Q: An arginine stands beside a patch of leucines on our target, the flagellar protein FliJ from Spirochaetota.

The target sequence is: MTAEIQLMTQFQFSLETLLSLRREQEQECEIALSRAVGRLVNIEKQIEDAAKKGEEVFLAGGNTLELLRLRENVWQKSRQDIQKLQEPREEARQQVSKERHVYRQAHAKKMALEKLREKRKEEWKIKIKREEIKQLDEVAKGAAARMKLRGGE

The starting design, a helical minibinder, is: DAEELEEELEEMIEAMKELKEKKPGSPQYRKVRRSSIALVRNARKLARKMPPKDQERLNRLIEELEAIIA

This is the structural model for those sequences.
Amino acid sequence: MTAEIQLMTQFQFSLETLLSLRREQEQECEIALSRAVGRLVNIEKQIEDAAKKGEEVFLAGGNTLELLRLRENVWQKSRQDIQKLQEPREEARQQVSKERHVYRQAHAKKMALEKLREKRKEEWKIKIKREEIKQLDEVAKGAAARMKLRGGE
Amino acid sequence: DAEELEEELEEMIEAMKELKEKKPGSPQYRKVRRSSIALVRNARKLARKMPPKDQERLNRLIEELEAIIA
Repeated sequence: MTAEIQLMTQFQFSLETLLSLRREQEQECEIALSRAVGRLVNIEKQIEDAAKKGEEVFLAGGNTLELLRLRENVWQKSRQDIQKLQEPREEARQQVSKERHVYRQAHAKKMALEKLREKRKEEWKIKIKREEIKQLDEVAKGAAARMKLRGGE
Repeated sequence: DAEELEEELEEMIEAMKELKEKKPGSPQYRKVRRSSIALVRNARKLARKMPPKDQERLNRLIEELEAIIA
């Protein structure tokens, strides 16, 4: 009796423990996705930096054959570094896609329970409001009955 | 109400299957398992008051969840 009355006066969601777990799981997936994106961004930064070094060689002065050959070597090194980073970049892109899919699944599972919890909360509010109206009617009936017995107190 | 209870049972069944397979004995599994035992108890209480058609569907889900709990 007392525990049941207490439950009716406070909203309780039967799947609250499961929802807490799904919120944690979504957060873990979000962190994993963020790490995968960070790895991709770092690789793209390295490619950008290598490209800038190759471009800078065209701005340097000096026209001796030795200097021209050195500049060609620097440019070729830039192209080689960029090419070596293509496979890691594609692997990182695939990992981002994989982690995004995993995150979307975890988010959908959490949102299903969030929506269910909100639905149950709205149903609970209607039930409490209806019970309050019923109790006010019973108080009024009791007051009317006492007034009849005691002459209109 | 039968549909709402079925939704709750189905969500818990899916969660328990996943946790039992991937994280057996974990604190997460133990917490959700305890919650599922409470849900079974409440679902049985409510199902007894429902029409036979709804009661059959609910009892099937309750039995499935109990098998996972064991």

How do they meet?

A: The binder's first helix lies along the target's L15, L18, L21 and L113, with acidic side chains reaching that arginine, R120, as well as R22 and K109. Its second helix touches the target's T17 and L21. Every structure and binding effect here is computed, not measured.

Q: The first change to the binder is E11Q. What does E11 do?

A: It rests on the target's L15 and L113 and forms a salt bridge with R22. Predicted affinity increases, making this the current lead. Glutamine keeps only the L113 contact, but a neutral amide may be easier to bury among leucines than a charge.

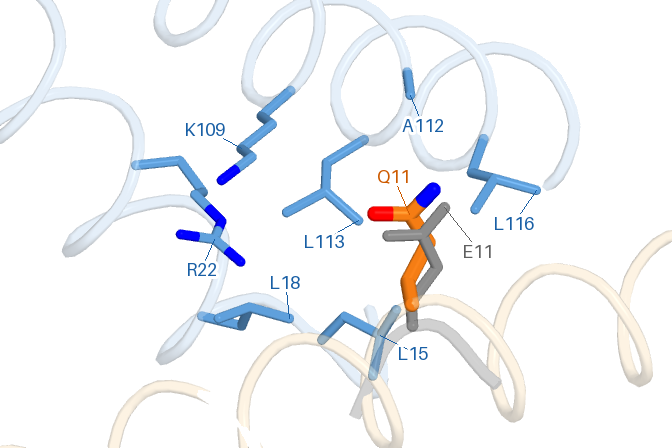
E11Q near the target's L15, R22 and L113, with the old side chain gray, the new orange and target residues blue. These views use one predicted model apiece and draw its polar contacts as dashes; the discussion ignores those that don't recur across predictions.

Q: What about V32S, in the second helix?

A: V32 only grazes the target's T17 and L21, yet the candidate scores far below the current lead. The model cannot place it reliably. Such light contacts explain little, though serine may weaken a nonpolar edge of the binder.

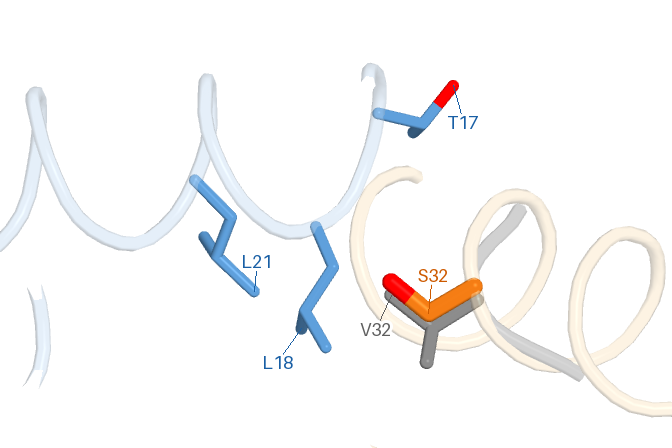
V32S beside the target's T17, L18 and L21.

Q: And E4N/E8I/A15L/K31H?

A: E4 and E8 both pair with the target's R120, A15 sits on its L18, and K31 brushes its T17. This candidate ranks far lower, with no dependable binding arrangement. Losing both salt bridges could matter, but the four changes cannot be separated.

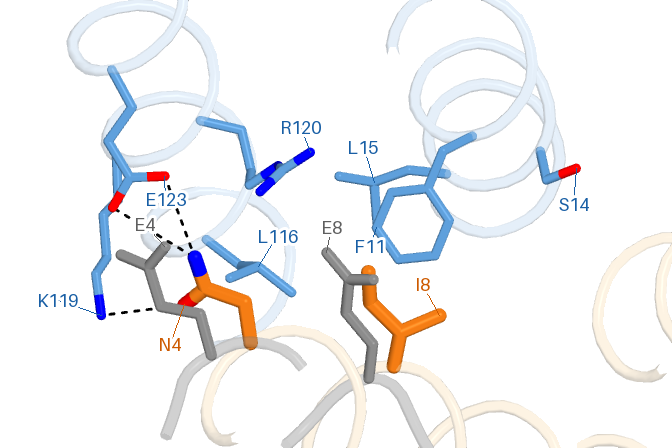
E4N/E8I with the target's S14, L15, K119 and R120.

Q: How does D1V/E7L/M12W/A15I fare?

A: D1 lies near the target's like-charged E123, E7 meets its L116 and K119, M12 skims its L15 and L18, and A15 rests on that L18. By the model, the candidate is much less likely to bind. Its placement is uncertain, perhaps because bulkier side chains crowd the leucines.

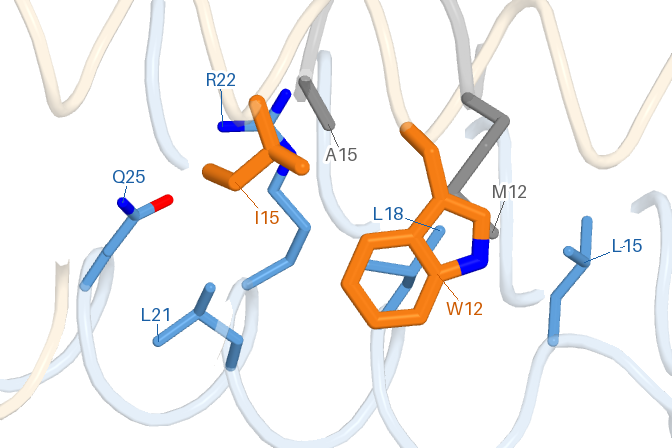
A15I/M12W facing the target's L15, L18 and L21.

Q: What happens with D1S/E10R/S35A/L46E?

A: Besides D1 near the target's E123, S35 hydrogen-bonds to the backbone of its S14, while E10 and L46 make no lasting contact. The candidate scores above the current lead and replaces it. S1 now grazes the target's R120 and E123, A35 grazes its T17, and the other two stay clear. Reduced repulsion may help, but no single change can take credit.

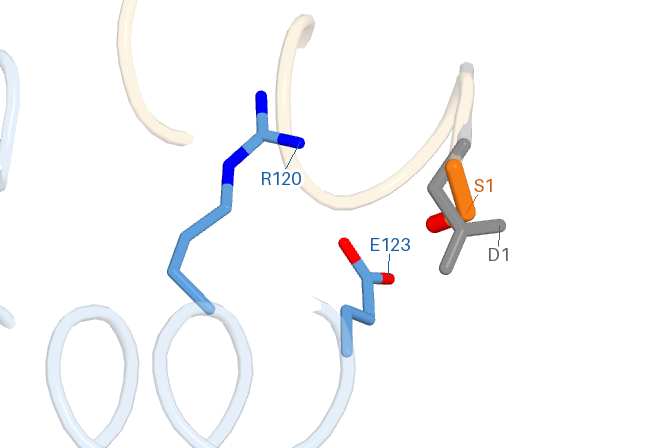
D1S near the target's R120 and E123.

Q: What does A15I do alone?

A: It replaces the methyl group lying against the target's L18, and predicted affinity decreases sharply. No convincing complex emerges. The space probably fits only a small side chain, which could also explain both earlier candidates that enlarge this position.

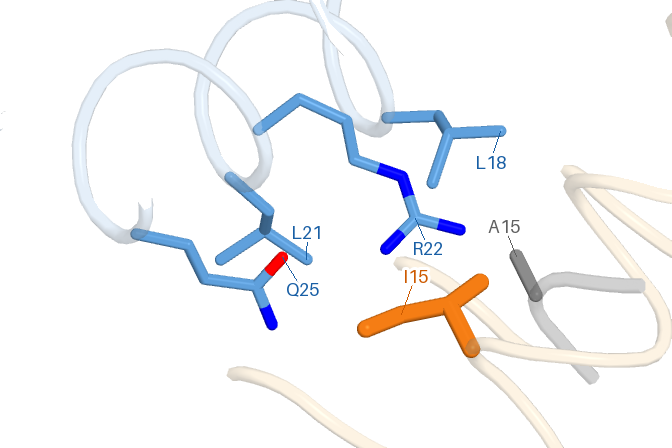
A15I beside the target's L18, L21 and R22.

Q: How about E4D/E7P/E18R/L19I?

A: E4 and E7 lean on the target's L116, E18 bridges its R22 and K109, and L19 covers its L21. The candidate ranks far lower and has no reliable placement. Proline may disrupt the helix, and arginine would face two positive charges, but neither is tested alone.

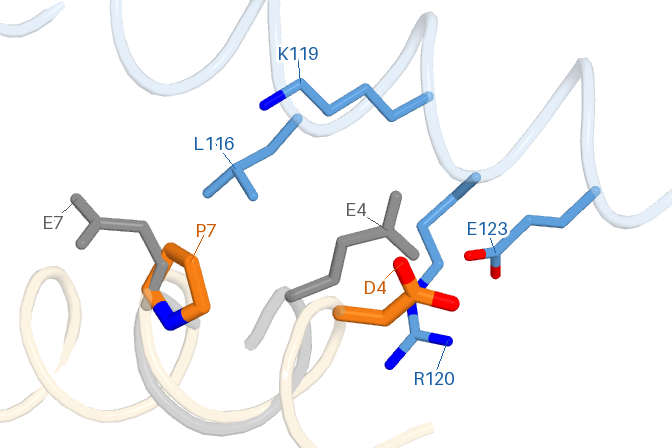
E4D/E7P, overlaid on the earlier pose, near the target's L116, K119 and R120.

Q: And E4K/E8R/E18Y/L39E?

A: E4 touches the target's L116 and K119, E8 pairs with its R120, E18 pairs with its R22 and K109, and L39 skims its S14 and L15. The result scores far below the current lead. The binder shifts, with K4 near the target's K119 and R8 near its R120, while Y18 and E39 make only faint contacts. Trading salt bridges for repulsion is a plausible cause.

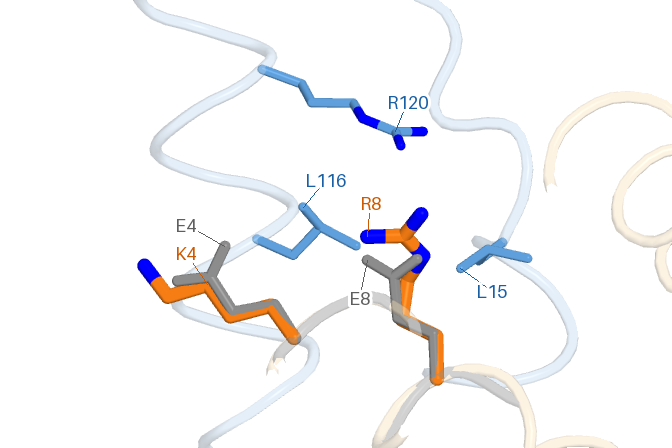
E8R/E4K with the target's L15, L116 and R120, the old binder overlaid on the new pose.

Q: Where does M12F/A15K/A35I/E46K land?

A: M12 and A15 face the target's L18, A35 brushes its T17, and E46 has no regular partner. The model finds binding much less likely and settles on no clear arrangement. Crowding at binder position 15 is again a suspect, though three other changes accompany it.

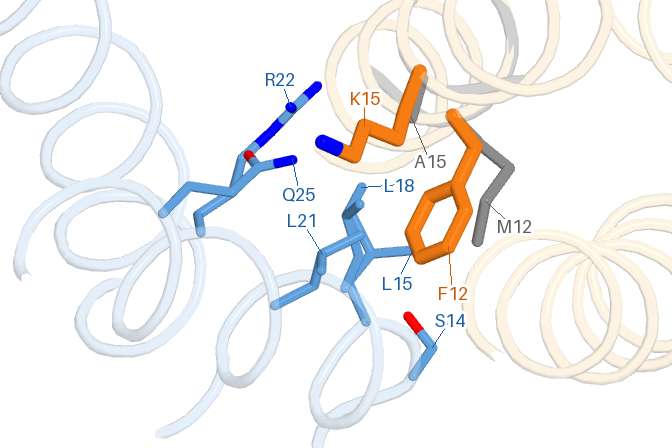
A15K/M12F, overlaid on the earlier pose, by the target's L15, L18 and L21.

Q: What about S1E?

A: S1 lightly touches the target's R120 and E123. Predicted affinity is essentially unchanged, so the current lead stays. Glutamate makes the same faint contacts, suggesting that this loose end tolerates a negative charge.

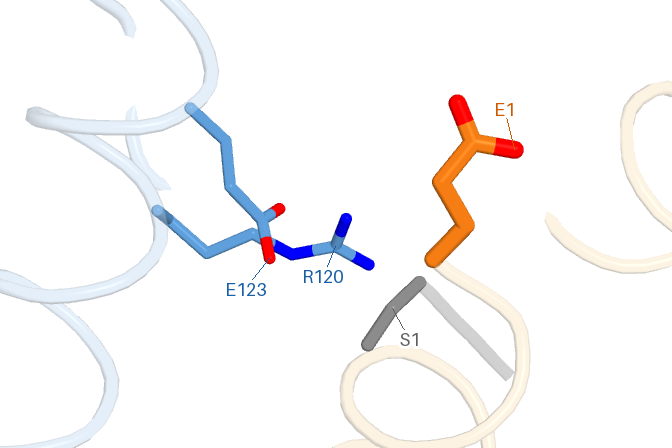
S1E near the target's R120 and E123.

Q: And A35I by itself?

A: A35 just reaches the target's T17. The candidate ranks lower. Isoleucine presses more fully on T17, but the binder's E8 loses its hydrogen bond to the target's S14, and Q28 leaves the target's L21. The added bulk may pry neighboring contacts apart.

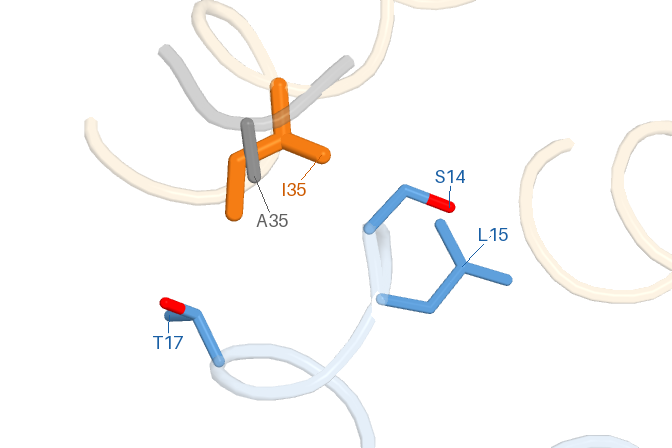
A35I beside the target's S14, L15 and T17.

Q: How does E4K/L5V/E8D/K31L compare?

A: E4 lies near the target's E123, E8 pairs with its R120, and L5 and K31 graze its R120 and T17, respectively. The candidate scores about level with the current lead and is not kept. K4 forms a salt bridge with the target's E123, D8 preserves the one with R120, L31 rests on T17, and V5 loses contact. Keeping an acid at binder position 8 may help this combination hold up.

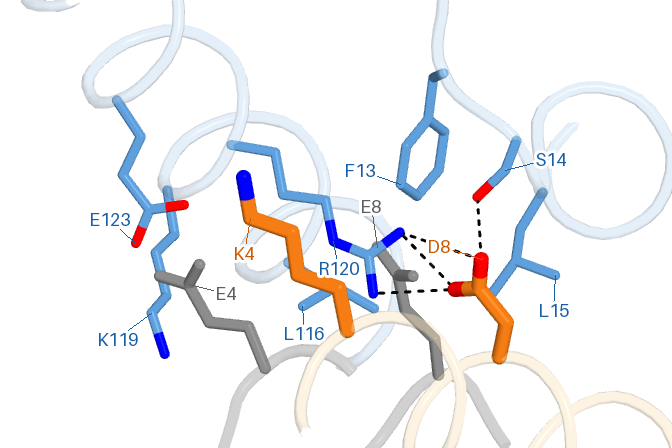
E8D/E4K with the target's S14, L15, R120 and E123.

Q: What does E8A do?

A: Besides pairing with the target's R120, E8 hydrogen-bonds to its S14 and lies across L15 and L116. The candidate is less likely to bind, by the model. Alanine only skims the target's L15 and L18, and the binder's A15 and E18 each lose a contact too. The acid probably helps hold the helix in position.

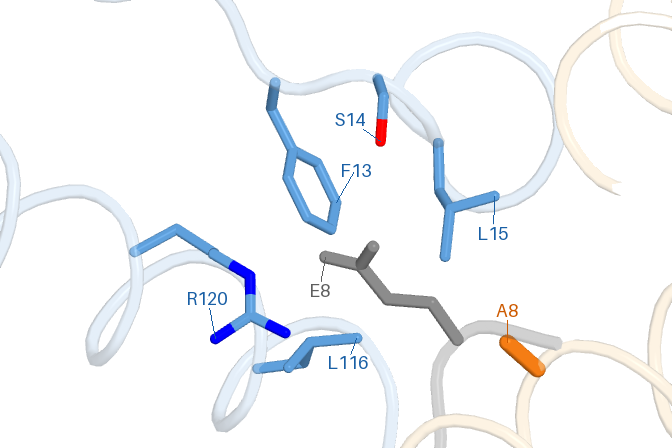
E8A among the target's S14, L15, L116 and R120.

Q: And L19M?

A: L19 rests on the target's L21. The ranking hardly moves, and leucine stays. Methionine covers the same residue, so either flexible nonpolar side chain seems adequate.

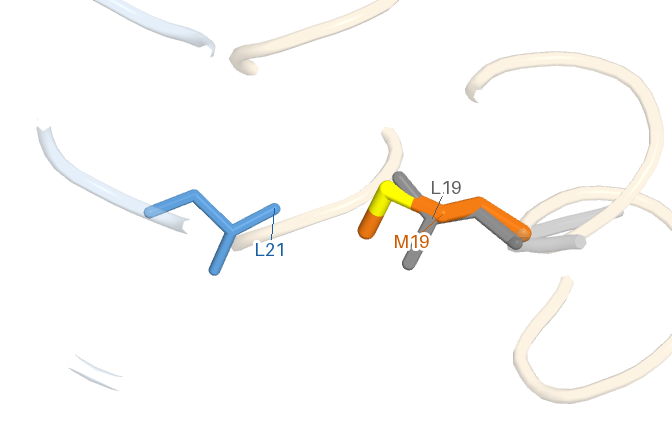
L19M against the target's L21.

Q: What comes of S1D/Q11E/L39F/E46L?

A: S1 grazes the target's R120 and E123, Q11 sits on its L113, L39 skims its S14 and L15, and E46 is free. Predicted affinity decreases. F39 fits more closely against those same two residues, D1 and L46 make no stable contact, and E11 lies on the target's L15 and L113 without a salt bridge. That restored charge is a likely culprit, since removing it alone helps in the first candidate.

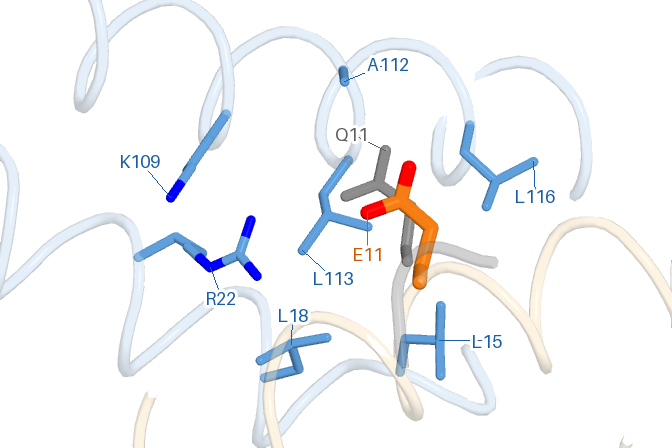
Q11E near the target's L15, R22 and L113.

Q: What about E4I?

A: E4 touches the target's L116 and K119, close to the like charge of E123. This candidate ranks higher and becomes the current lead. Isoleucine lies against the target's K119, R120 and E123, and the binder's V32 gains contact with the target's L18, although E8 loses its hydrogen bond to S14. Long charged side chains have nonpolar stems, which isoleucine probably covers while avoiding repulsion.

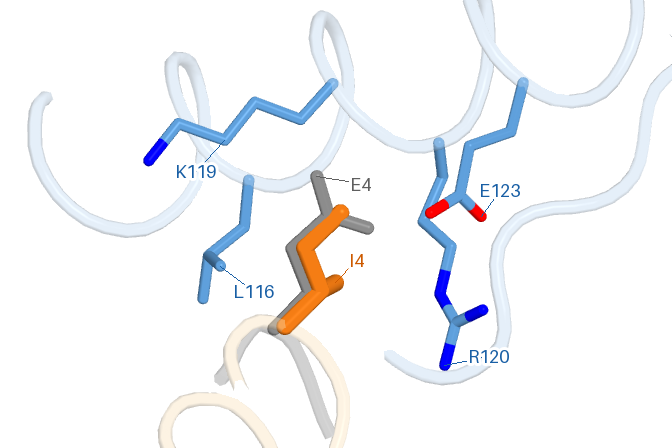
E4I with the target's L116, K119, R120 and E123.

Q: And A43S?

A: A43 has no consistent contact with the target. The candidate is about as likely to bind, by the model, and is not carried forward. Serine also stays clear, which probably explains the indifference.

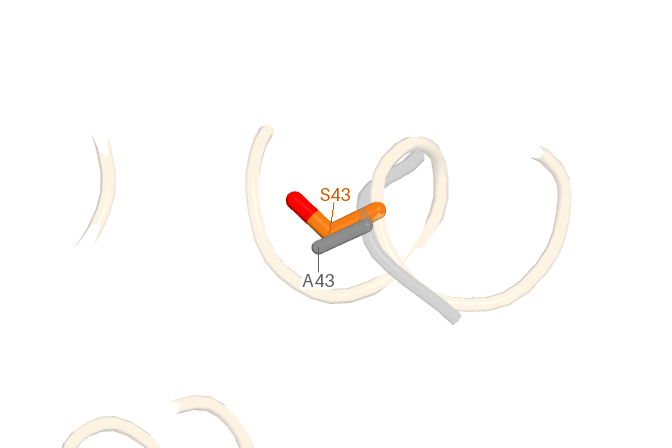
A43S, with no target residue close enough to draw.

Q: How does L39F fare alone?

A: L39 brushes the target's S14 and L15. The candidate scores about the same, so the current lead stands. Phenylalanine sits more snugly on both, and the binder's K31 settles against the target's T17, but this extra contact brings no clear predicted gain.

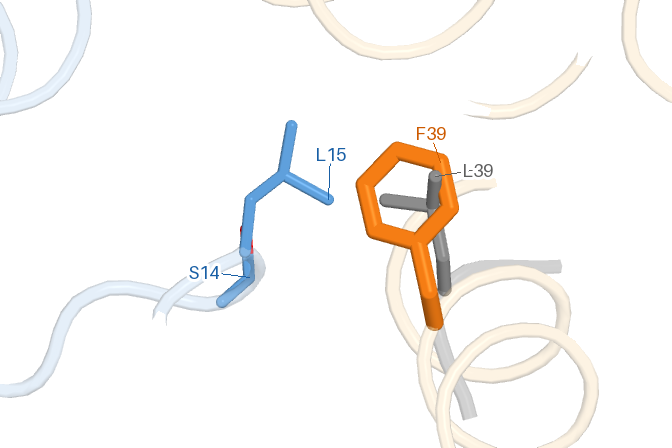
L39F beside the target's S14 and L15.

Q: Which design is best overall?

A: The one carrying D1S/E4I/E10R/Q11 in place of E11, together with S35A/L46E. It ranks far higher than the start, with a confidently predicted interface. In this complex, the binder's S1 also makes a backbone hydrogen bond with the target's E123, and E46 forms a salt bridge with the target's R120.

Its sequence is: SAEILEEELRQMIEAMKELKEKKPGSPQYRKVRRASIALVRNARKEARKMPPKDQERLNRLIEELEAIIA

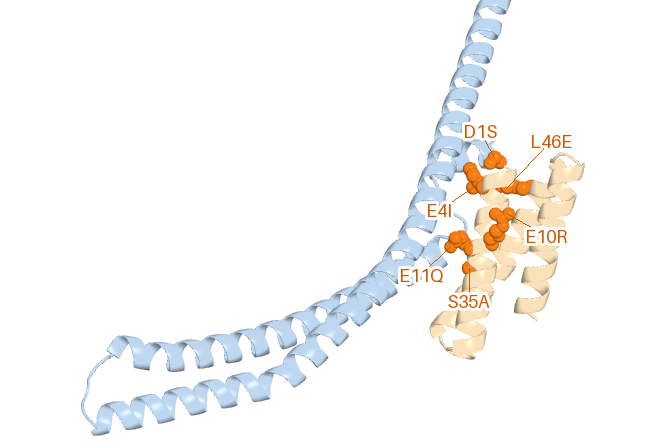
The final complex, with the target pale blue, the binder pale orange and side chains that differ from the start as orange spheres.

Q: What does this target want from a binder?

A: The predictions favor a helix that covers the target's leucines and meets the surrounding positive charges with acids. Binder position 8 suits an acid facing the target's R120, and E18 pairs with its R22 and K109, though that position is never changed alone. Position 11 prefers neutral glutamine against the target's L113, and position 4 prefers isoleucine along its K119, R120 and E123. Leucine or methionine serves at position 19, over the target's L21.

The predictions also favor keeping alanine at binder positions 15 and 35 and valine at 32. They argue against bulk at 15 or 35, serine at 32, an acid at 11 and removing the acid at 8.